The starting design is a nanobody against the divalent-cation tolerance protein CutA. All structures and outcomes here come from computational prediction and assessment of the interface, not from measurement.

Target sequence: MSDVSLIYTTWPDEKSARQAAAKLLEARMIACANLLPGGTSFFQWQGRVQAETEWVMILKTARGAACAEAVKALHPYEEPAILEWLVEPDGSSAGFLDWVRAETLR

Starting nanobody: QVQLVESGGGLVQAGGSLRLACIASGRTEELRLIAWFRQAPGKEREFVAAIQLKLDLTYYGESVKGRFTISRDNAKNTVYLQMNRLKPEDTAVYFCAAATKMGPLWRLSESYSFWGQGTQVTVSS

Predicted structure:
Amino acid sequence: MSDVSLIYTTWPDEKSARQAAAKLLEARMIACANLLPGGTSFFQWQGRVQAETEWVMILKTARGAACAEAVKALHPYEEPAILEWLVEPDGSSAGFLDWVRAETLR
Amino acid sequence: QVQLVESGGGLVQAGGSLRLACIASGRTEELRLIAWFRQAPGKEREFVAAIQLKLDLTYYGESVKGRFTISRDNAKNTVYLQMNRLKPEDTAVYFCAAATKMGPLWRLSESYSFWGQGTQVTVSS
Repeated sequence: MSDVSLIYTTWPDEKSARQAAAKLLEARMIACANLLPGGTSFFQWQGRVQAETEWVMILKTARGAACAEAVKALHPYEEPAILEWLVEPDGSSAGFLDWVRAETLR
Repeated sequence: QVQLVESGGGLVQAGGSLRLACIASGRTEELRLIAWFRQAPGKEREFVAAIQLKLDLTYYGESVKGRFTISRDNAKNTVYLQMNRLKPEDTAVYFCAAATKMGPLWRLSESYSFWGQGTQVTVSS
């Protein structure tokens, strides 16, 4: 069985995230995307803590590596946050994982 | 290298409009982000608007959202800032800035490597 991944991503704005989600779904790179409204990201930069508004989007896919590359191509940042977590099958909804595989492996 | 030249500043009555232009020359193909910043006397430089050139995404500071529009004309290597419903609080020197990368700190002036000389906008009451 193909591994299922969550891909954690952050975006500068809702529009770029929505456009990326639509293109990833059309290409069957993801089964779904969860877009979380306006979070605050905190960064250390040049000795100062910076705070910026960002949108978090979590992607569900059985094509983790291909999805990560597709996200990079659709992202406004040159080096976006793209973090892959493999899903543990034994602790997860088997039917949900099968659905993710079916949507992304056709 | 990239050179940026602003134009279109001037004096205008409150409620009026101006259109600023930023003309880019040199190695412009590497640019990813062009922005406008402004600085009023005695104040810090403030982010006004940006256009991300890969995806044509536009961004606005809260004080100008809904009144200002950033756009570009690739045939002329020019980015415009259309400023409508101007207020005396908009009085400032406006700077065009450019970067070859966009990261999460894109609102900070320190993220931009290339700067124009600035153009004065004065809004009289």

Numbering is sequential along each chain, without an antibody scheme. The binder's CDR2 lies against target D13, K15, S16 and P76. Its CDR3 covers the target's aromatic F43, W45 and Y77, and binder M102 makes a backbone-to-backbone hydrogen bond with target E78. Binder R32 and R107 form salt bridges with target E78 and E52, respectively. Each mutant is made from the best binder so far, the working design, and compared with it.

## Mutant 1: L55F, W106F

Binder L55 rests on target P76, and W106 on target P12 and Y77. With phenylalanine at both positions, the mutant looks like a better binder in the prediction. F55 reaches target L74 as well as P76, while F106 only grazes target P12. The wider hydrophobic contact at 55 may help, though neither substitution is tested alone. Both carry forward.

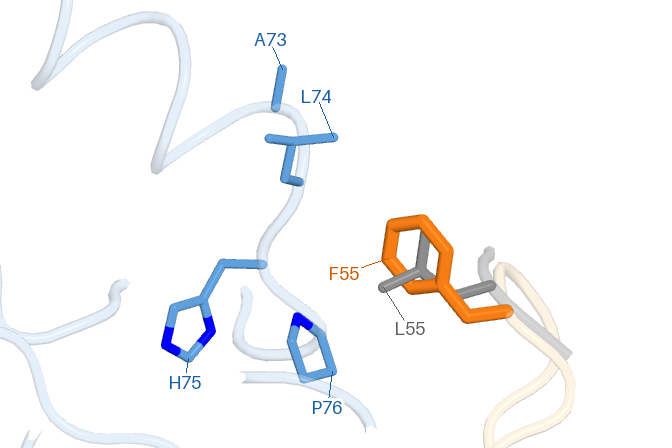
L55F beside target L74 and P76, with the old side chain gray, the new one orange and target residues blue. In every panel, a dashed line is a polar contact in that particular model; the description keeps to bonds found in a majority of the models.

## Mutant 2: G103E, P104S

Consider these CDR3 substitutions, where G103 brushes target Y77 and P104 sits against target F43 and Y77. Predicted affinity is lowered. S104 loses target F43, and E103 brings a negative charge near target E78 and E79; either could contribute.

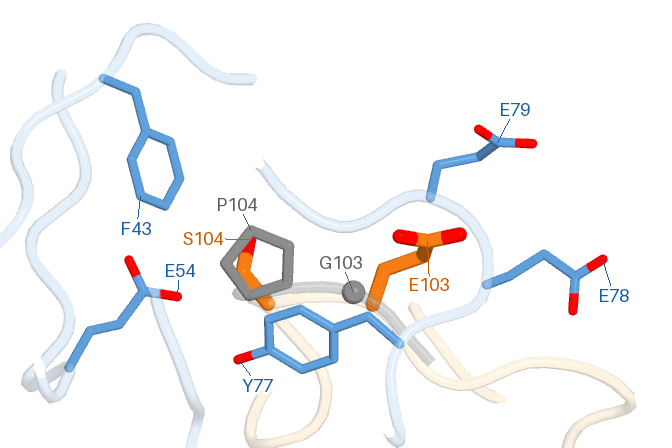
P104S and G103E with target F43, Y77, E78 and E79.

## Mutant 3: Y59N, L105K

Binder Y59 touches target P12 and hydrogen-bonds to D13, while L105 lies across target F43, W45, Q50 and E52. The predicted binding verdict: greatly worsened. No reliable pose emerges. Shrinking the tyrosine and placing a charge on an aromatic patch are both plausible costs.

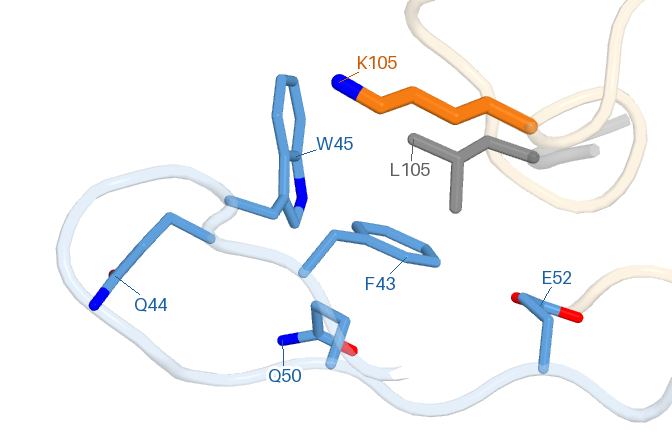
L105K with target F43, W45, Q50 and E52.

## Mutant 4: L57N, P104N

Binder L57 contacts target K15, S16 and P76, and P104 contacts target F43 and Y77. The double asparagine mutant is modelled as a much worse binder than the working design. N57 only skims the surface and N104 loses target F43, suggesting that small polar amides replace this nonpolar packing poorly.

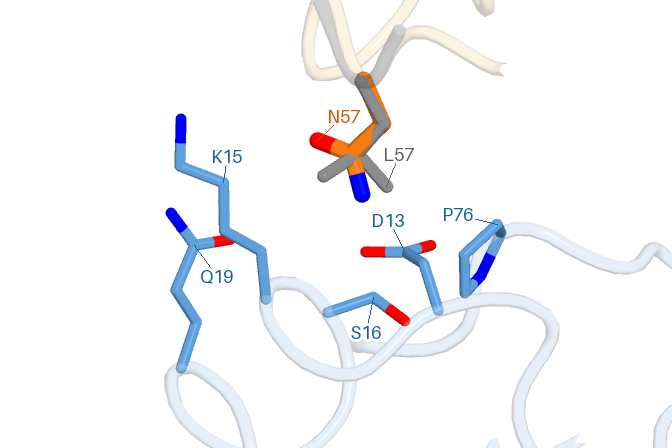
L57N with target K15, S16, Q19 and P76.

## Mutant 5: R32H, K54I, K101H, L108S

In the working design, R32 grazes target E78, K101 leans on it, K54 hydrogen-bonds to the target's A73 backbone, and L108 meets target W45 and Q50. With all four replaced, computed affinity falls sharply. The binder cannot be placed with confidence, so contacts cannot single out a cause.

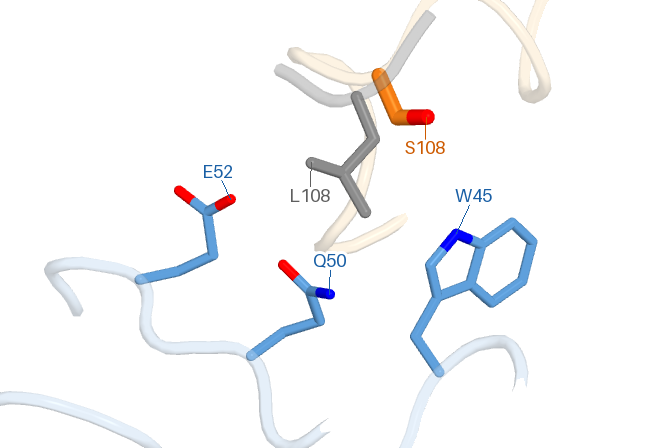
L108S with target W45, Q50 and E52.

## Mutant 6: L57Y, S111Q

Binder L57 sits against target K15, S16 and P76, while S111 has no stable partner. Predicted binding improves. Y57 keeps the leucine's contacts and adds packing and a hydrogen bond with target Q19, whereas Q111 just brushes target W45. The tyrosine's longer reach offers a possible reason, but the substitutions are not separated. Both join the working design.

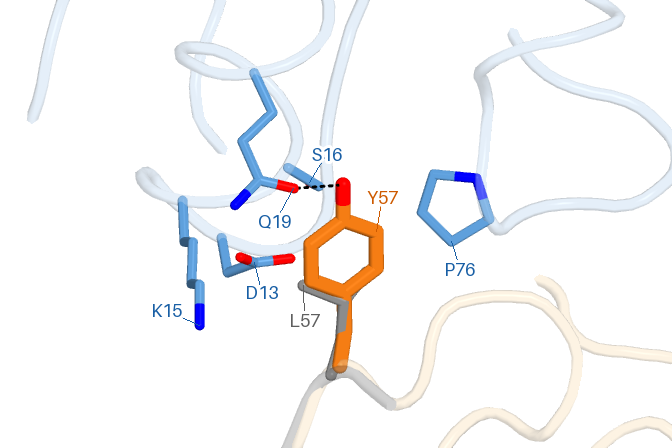
L57Y with target K15, S16, Q19 and P76.

## Mutant 7: Y57F, G103L, L108A, Q111A

Binder Y57 hydrogen-bonds to target Q19, and L108 covers target W45 and Q50. G103 and Q111 lightly touch target Y77 and W45, respectively. This mutant looks like a far worse binder in the model. F57 lacks the bonding hydroxyl and leaves target P76, L103 makes only glancing contacts, and neither alanine holds the target. These losses probably outweigh new contacts from binder F106 and E110.

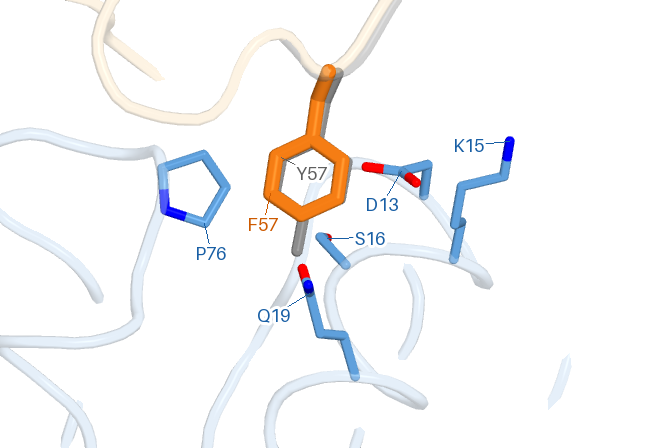
Y57F with target K15, S16, Q19 and P76.

## Mutant 8: Q52E, P104F

Consider replacing binder Q52, which lies on target P76, and P104, on target F43 and Y77. Expected affinity is lowered. Both new residues keep those partners, but binder R32 loses its salt bridge to target E78 and L105 leaves target Q50. Binder F106 gains packing, so the contacts give no clear explanation.

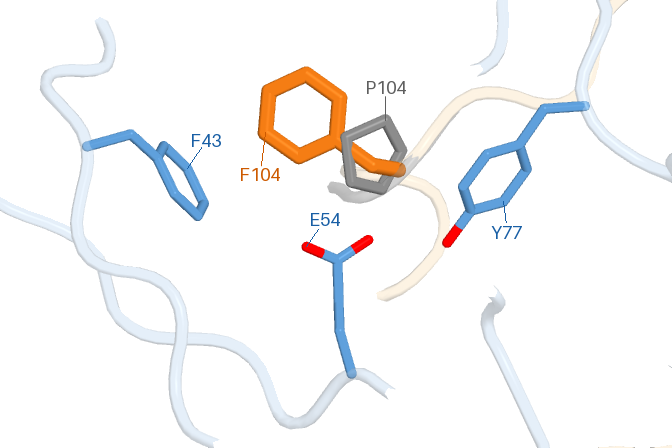
P104F with target F43, E54 and Y77.

## Mutant 9: G103L, L105P

Binder G103 skims target Y77, and L105 spans target F43, W45, Q50 and E52. The computed binding verdict: worsened. L103 settles on target W45, while binder L108 loses it, and P105 retains only target F43 and W45. Reduced coverage of the target's strands may be the cost.

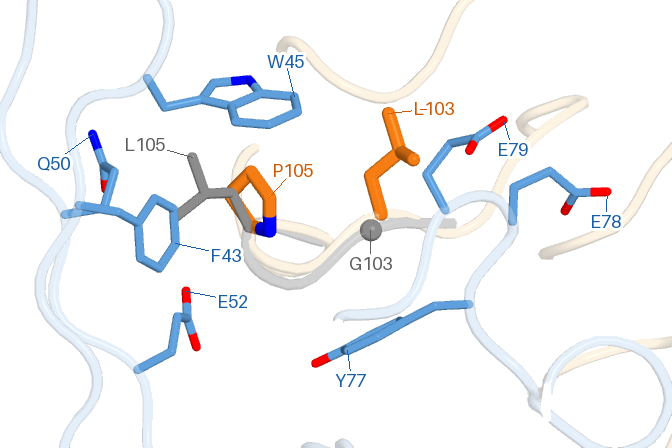
L105P and G103L with target F43, W45, Q50, E52 and Y77.

## Mutant 10: G103L, P104F, L105P, L108A

Together, binder G103, P104, L105 and L108 face target Y77, F43, W45, Q50 and E52. The mutant replacing all four is predicted to bind better than the working design. L103 now meets target E79, and F104 spreads over target F43, E52, E54 and Y77. P105 holds target F43 and W45, and that tryptophan also touches binder A108 and gains a hydrogen bond from binder E110.

Each substitution has already appeared in a mutant that fared worse, so their effects seem to depend on their neighbours. F104, for instance, picks up target E52, which P105 gives up. All four carry forward.

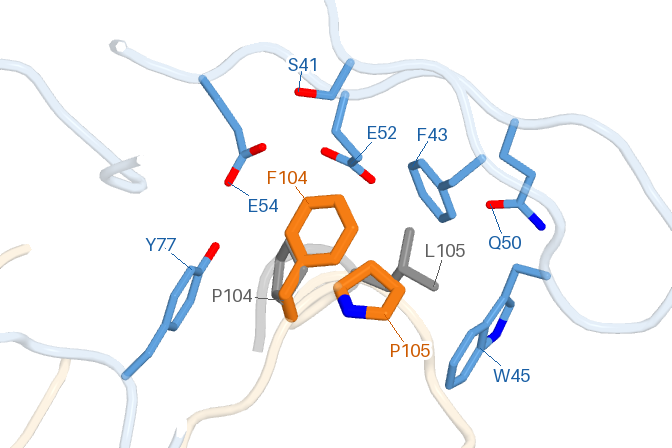
P104F and L105P with target F43, W45, E52, E54 and Y77.

## Mutant 11: E29S, Q52E, F104P, Q111A

Binder E29 has no lasting contact, Q52 hydrogen-bonds to the target's P76 backbone, F104 covers the patch around target F43, and Q111 rests on target W45. After these substitutions, predicted affinity is greatly lowered. There is no dependable pose, but removing the ring and putting a proline beside binder P105 may disrupt CDR3.

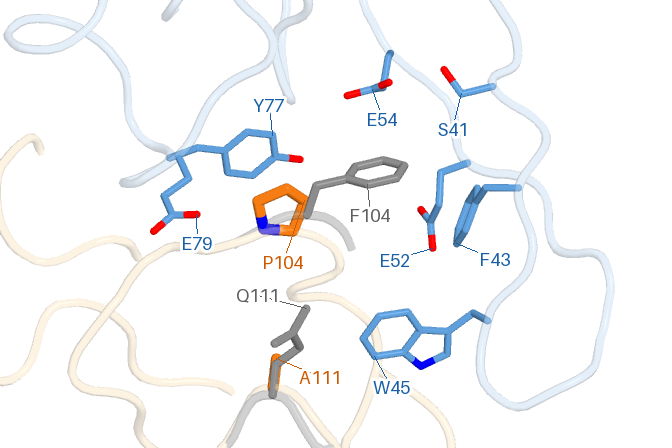
F104P and Q111A laid onto the working design's pose, with target F43, W45, E54 and Y77.

## Mutant 12: R32N, F106W

Binder R32 forms a salt bridge with target E78, and F106 nestles against target P12 and Y77. Modelled binding worsens. W106 keeps those partners and adds a hydrogen bond to target Y77, while N32 merely grazes target P76. The lost charge pair or the bulkier ring could be responsible.

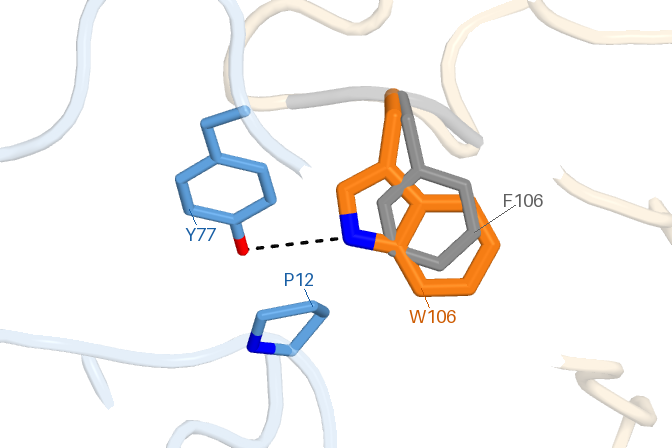
F106W with target P12 and Y77.

## Mutant 13: L103T, F104L, P105R, E110D

Binder L103 touches target E79, F104 and P105 share target F43, and E110 hydrogen-bonds to target W45. The mutant looks like a worse binder in the prediction. T103 leaves target E79, L104 misses target E52, and the shorter D110 loses the hydrogen bond, although R105 keeps the proline's partners. Binder R32 and F106 also lose contacts, suggesting a general loosening.

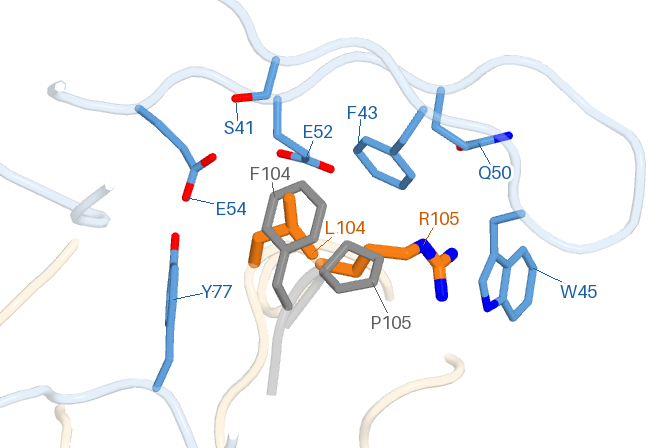
F104L and P105R with target F43, W45, E52 and Y77.

## Mutant 14: L103K, R107H

Consider binder L103, against target E79, and R107, salt-bridged to target E52. Replacing them lowers predicted affinity. K103 finds no salt bridge despite the nearby acids, H107 holds target E52 through packing and a hydrogen bond, and binder R32 loses its bridge. Weaker charge pairing is a possible cause.

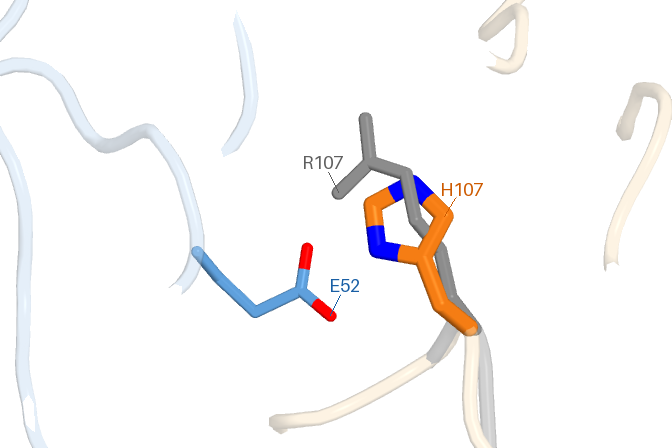
R107H with target E52.

## Mutant 15: F104E, A108D

Binder F104 lies over target F43, E52, E54 and Y77, and A108 touches target W45. The predicted binding verdict: much worsened. D108 gains a salt bridge with target R48 and a hydrogen bond to Q50, but E104 sits close to the like charge of target E54, and binder E110 loses its contacts. Repulsion and the missing ring probably outweigh the gains.

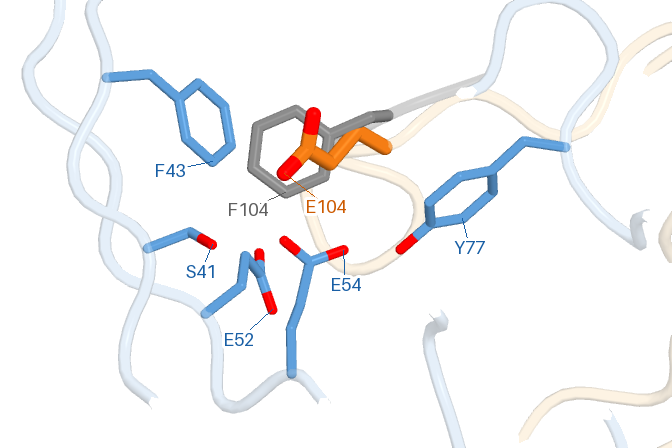
F104E with target F43, E52, E54 and Y77.

## Mutant 16: R32N, F55R, Y59H, F106W

Binder R32 pairs with target E78, F55 rests on target L74, Y59 bonds to target D13, and F106 meets target P12 and Y77. This mutant is computed to be a far worse binder. N32 loses hold of the target, yet H59 keeps the tyrosine's contacts, and R55 and W106 add hydrogen bonds. The contacts do not explain so large a drop.

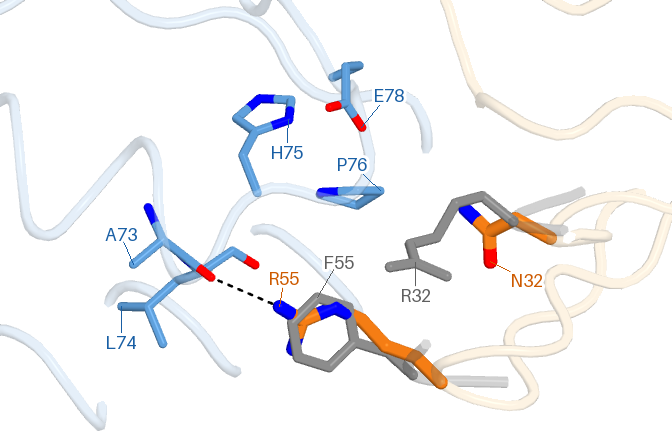
F55R and R32N with target A73, L74, P76 and E78.

## Mutant 17: F55V, Y57D, M102K, L103T

Binder F55 contacts target L74, Y57 the target helix around Q19, and L103 target E79. M102 tucks among target P12, P76 and Y77. With these replaced, expected affinity is far lower, and no trustworthy pose results. Introducing charges where tyrosine and methionine fit closely is plausibly costly, since charged groups resist losing their water.

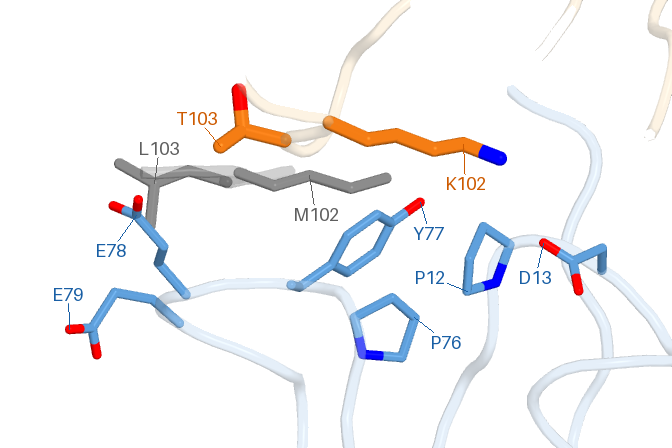
M102K and L103T with target P12, P76, Y77, E78 and E79.

## Mutant 18: T28V, Q52E

Binder T28, in CDR1, makes no consistent contact, while Q52 touches target P76 and hydrogen-bonds to its backbone. Predicted binding holds about steady, and the working design stays. V28 remains unengaged, and the new glutamate keeps the packing without the bond. Binder R32 loses its salt bridge, perhaps offset as K54 bonds to the target's H75 backbone and F55 reaches target P76.

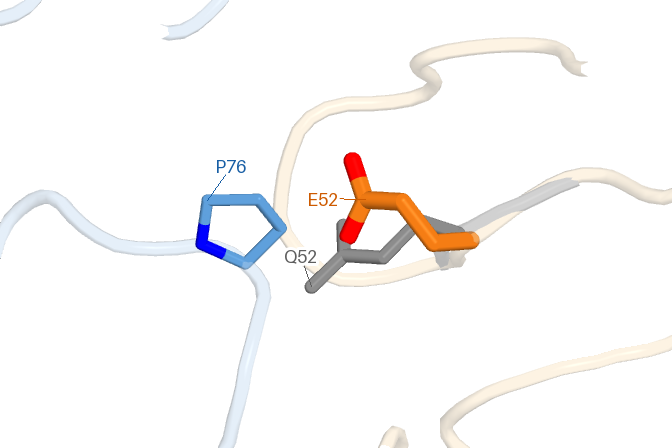
Q52E with target P76.

## What the predictions favor

The best design overall is mutant 10: QVQLVESGGGLVQAGGSLRLACIASGRTEELRLIAWFRQAPGKEREFVAAIQLKFDYTYYGESVKGRFTISRDNAKNTVYLQMNRLKPEDTAVYFCAAATKMLFPFRASEQYSFWGQGTQVTVSS

It carries L55F, L57Y, G103L, P104F, L105P, W106F, L108A and S111Q. Its interface is confidently modelled, and it is predicted to bind far better than the start.

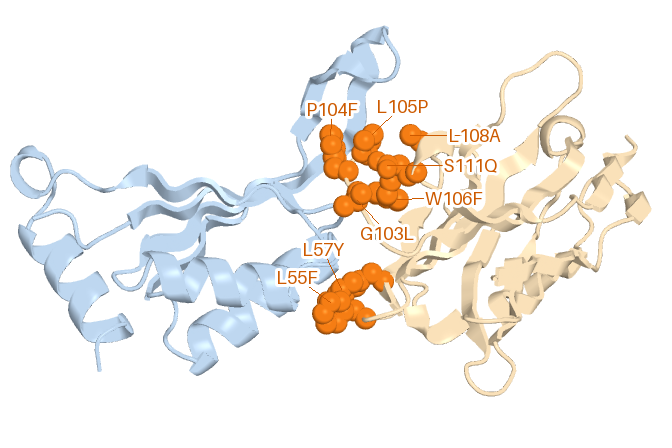
The final complex, with the target pale blue, the binder pale orange and side chains that differ from the start as orange spheres.

In CDR2, the predictions favor aromatics: phenylalanine at 55 against target L74, and tyrosines at 57 and 59 that hydrogen-bond to target Q19 and D13. In CDR3, they favor M102 among target P12, P76 and Y77, with F106 alongside, and the nonpolar set L103, F104, P105 and A108 across target E79, Y77, F43 and W45. That set is favored as a whole, since mutants introducing only part of it fare worse.

Around this core, binder R107 pairs with target E52, and E110 bonds to target W45. Arginine is also favored at binder position 32, though its salt bridge can go without a net predicted penalty.

The predictions argue against small polar residues at binder positions 57 and 104, charges at 102 through 105, and especially an acid beside target E54. Because every mutant combines substitutions, these preferences are inferred from combinations and may shift with the neighbouring residues.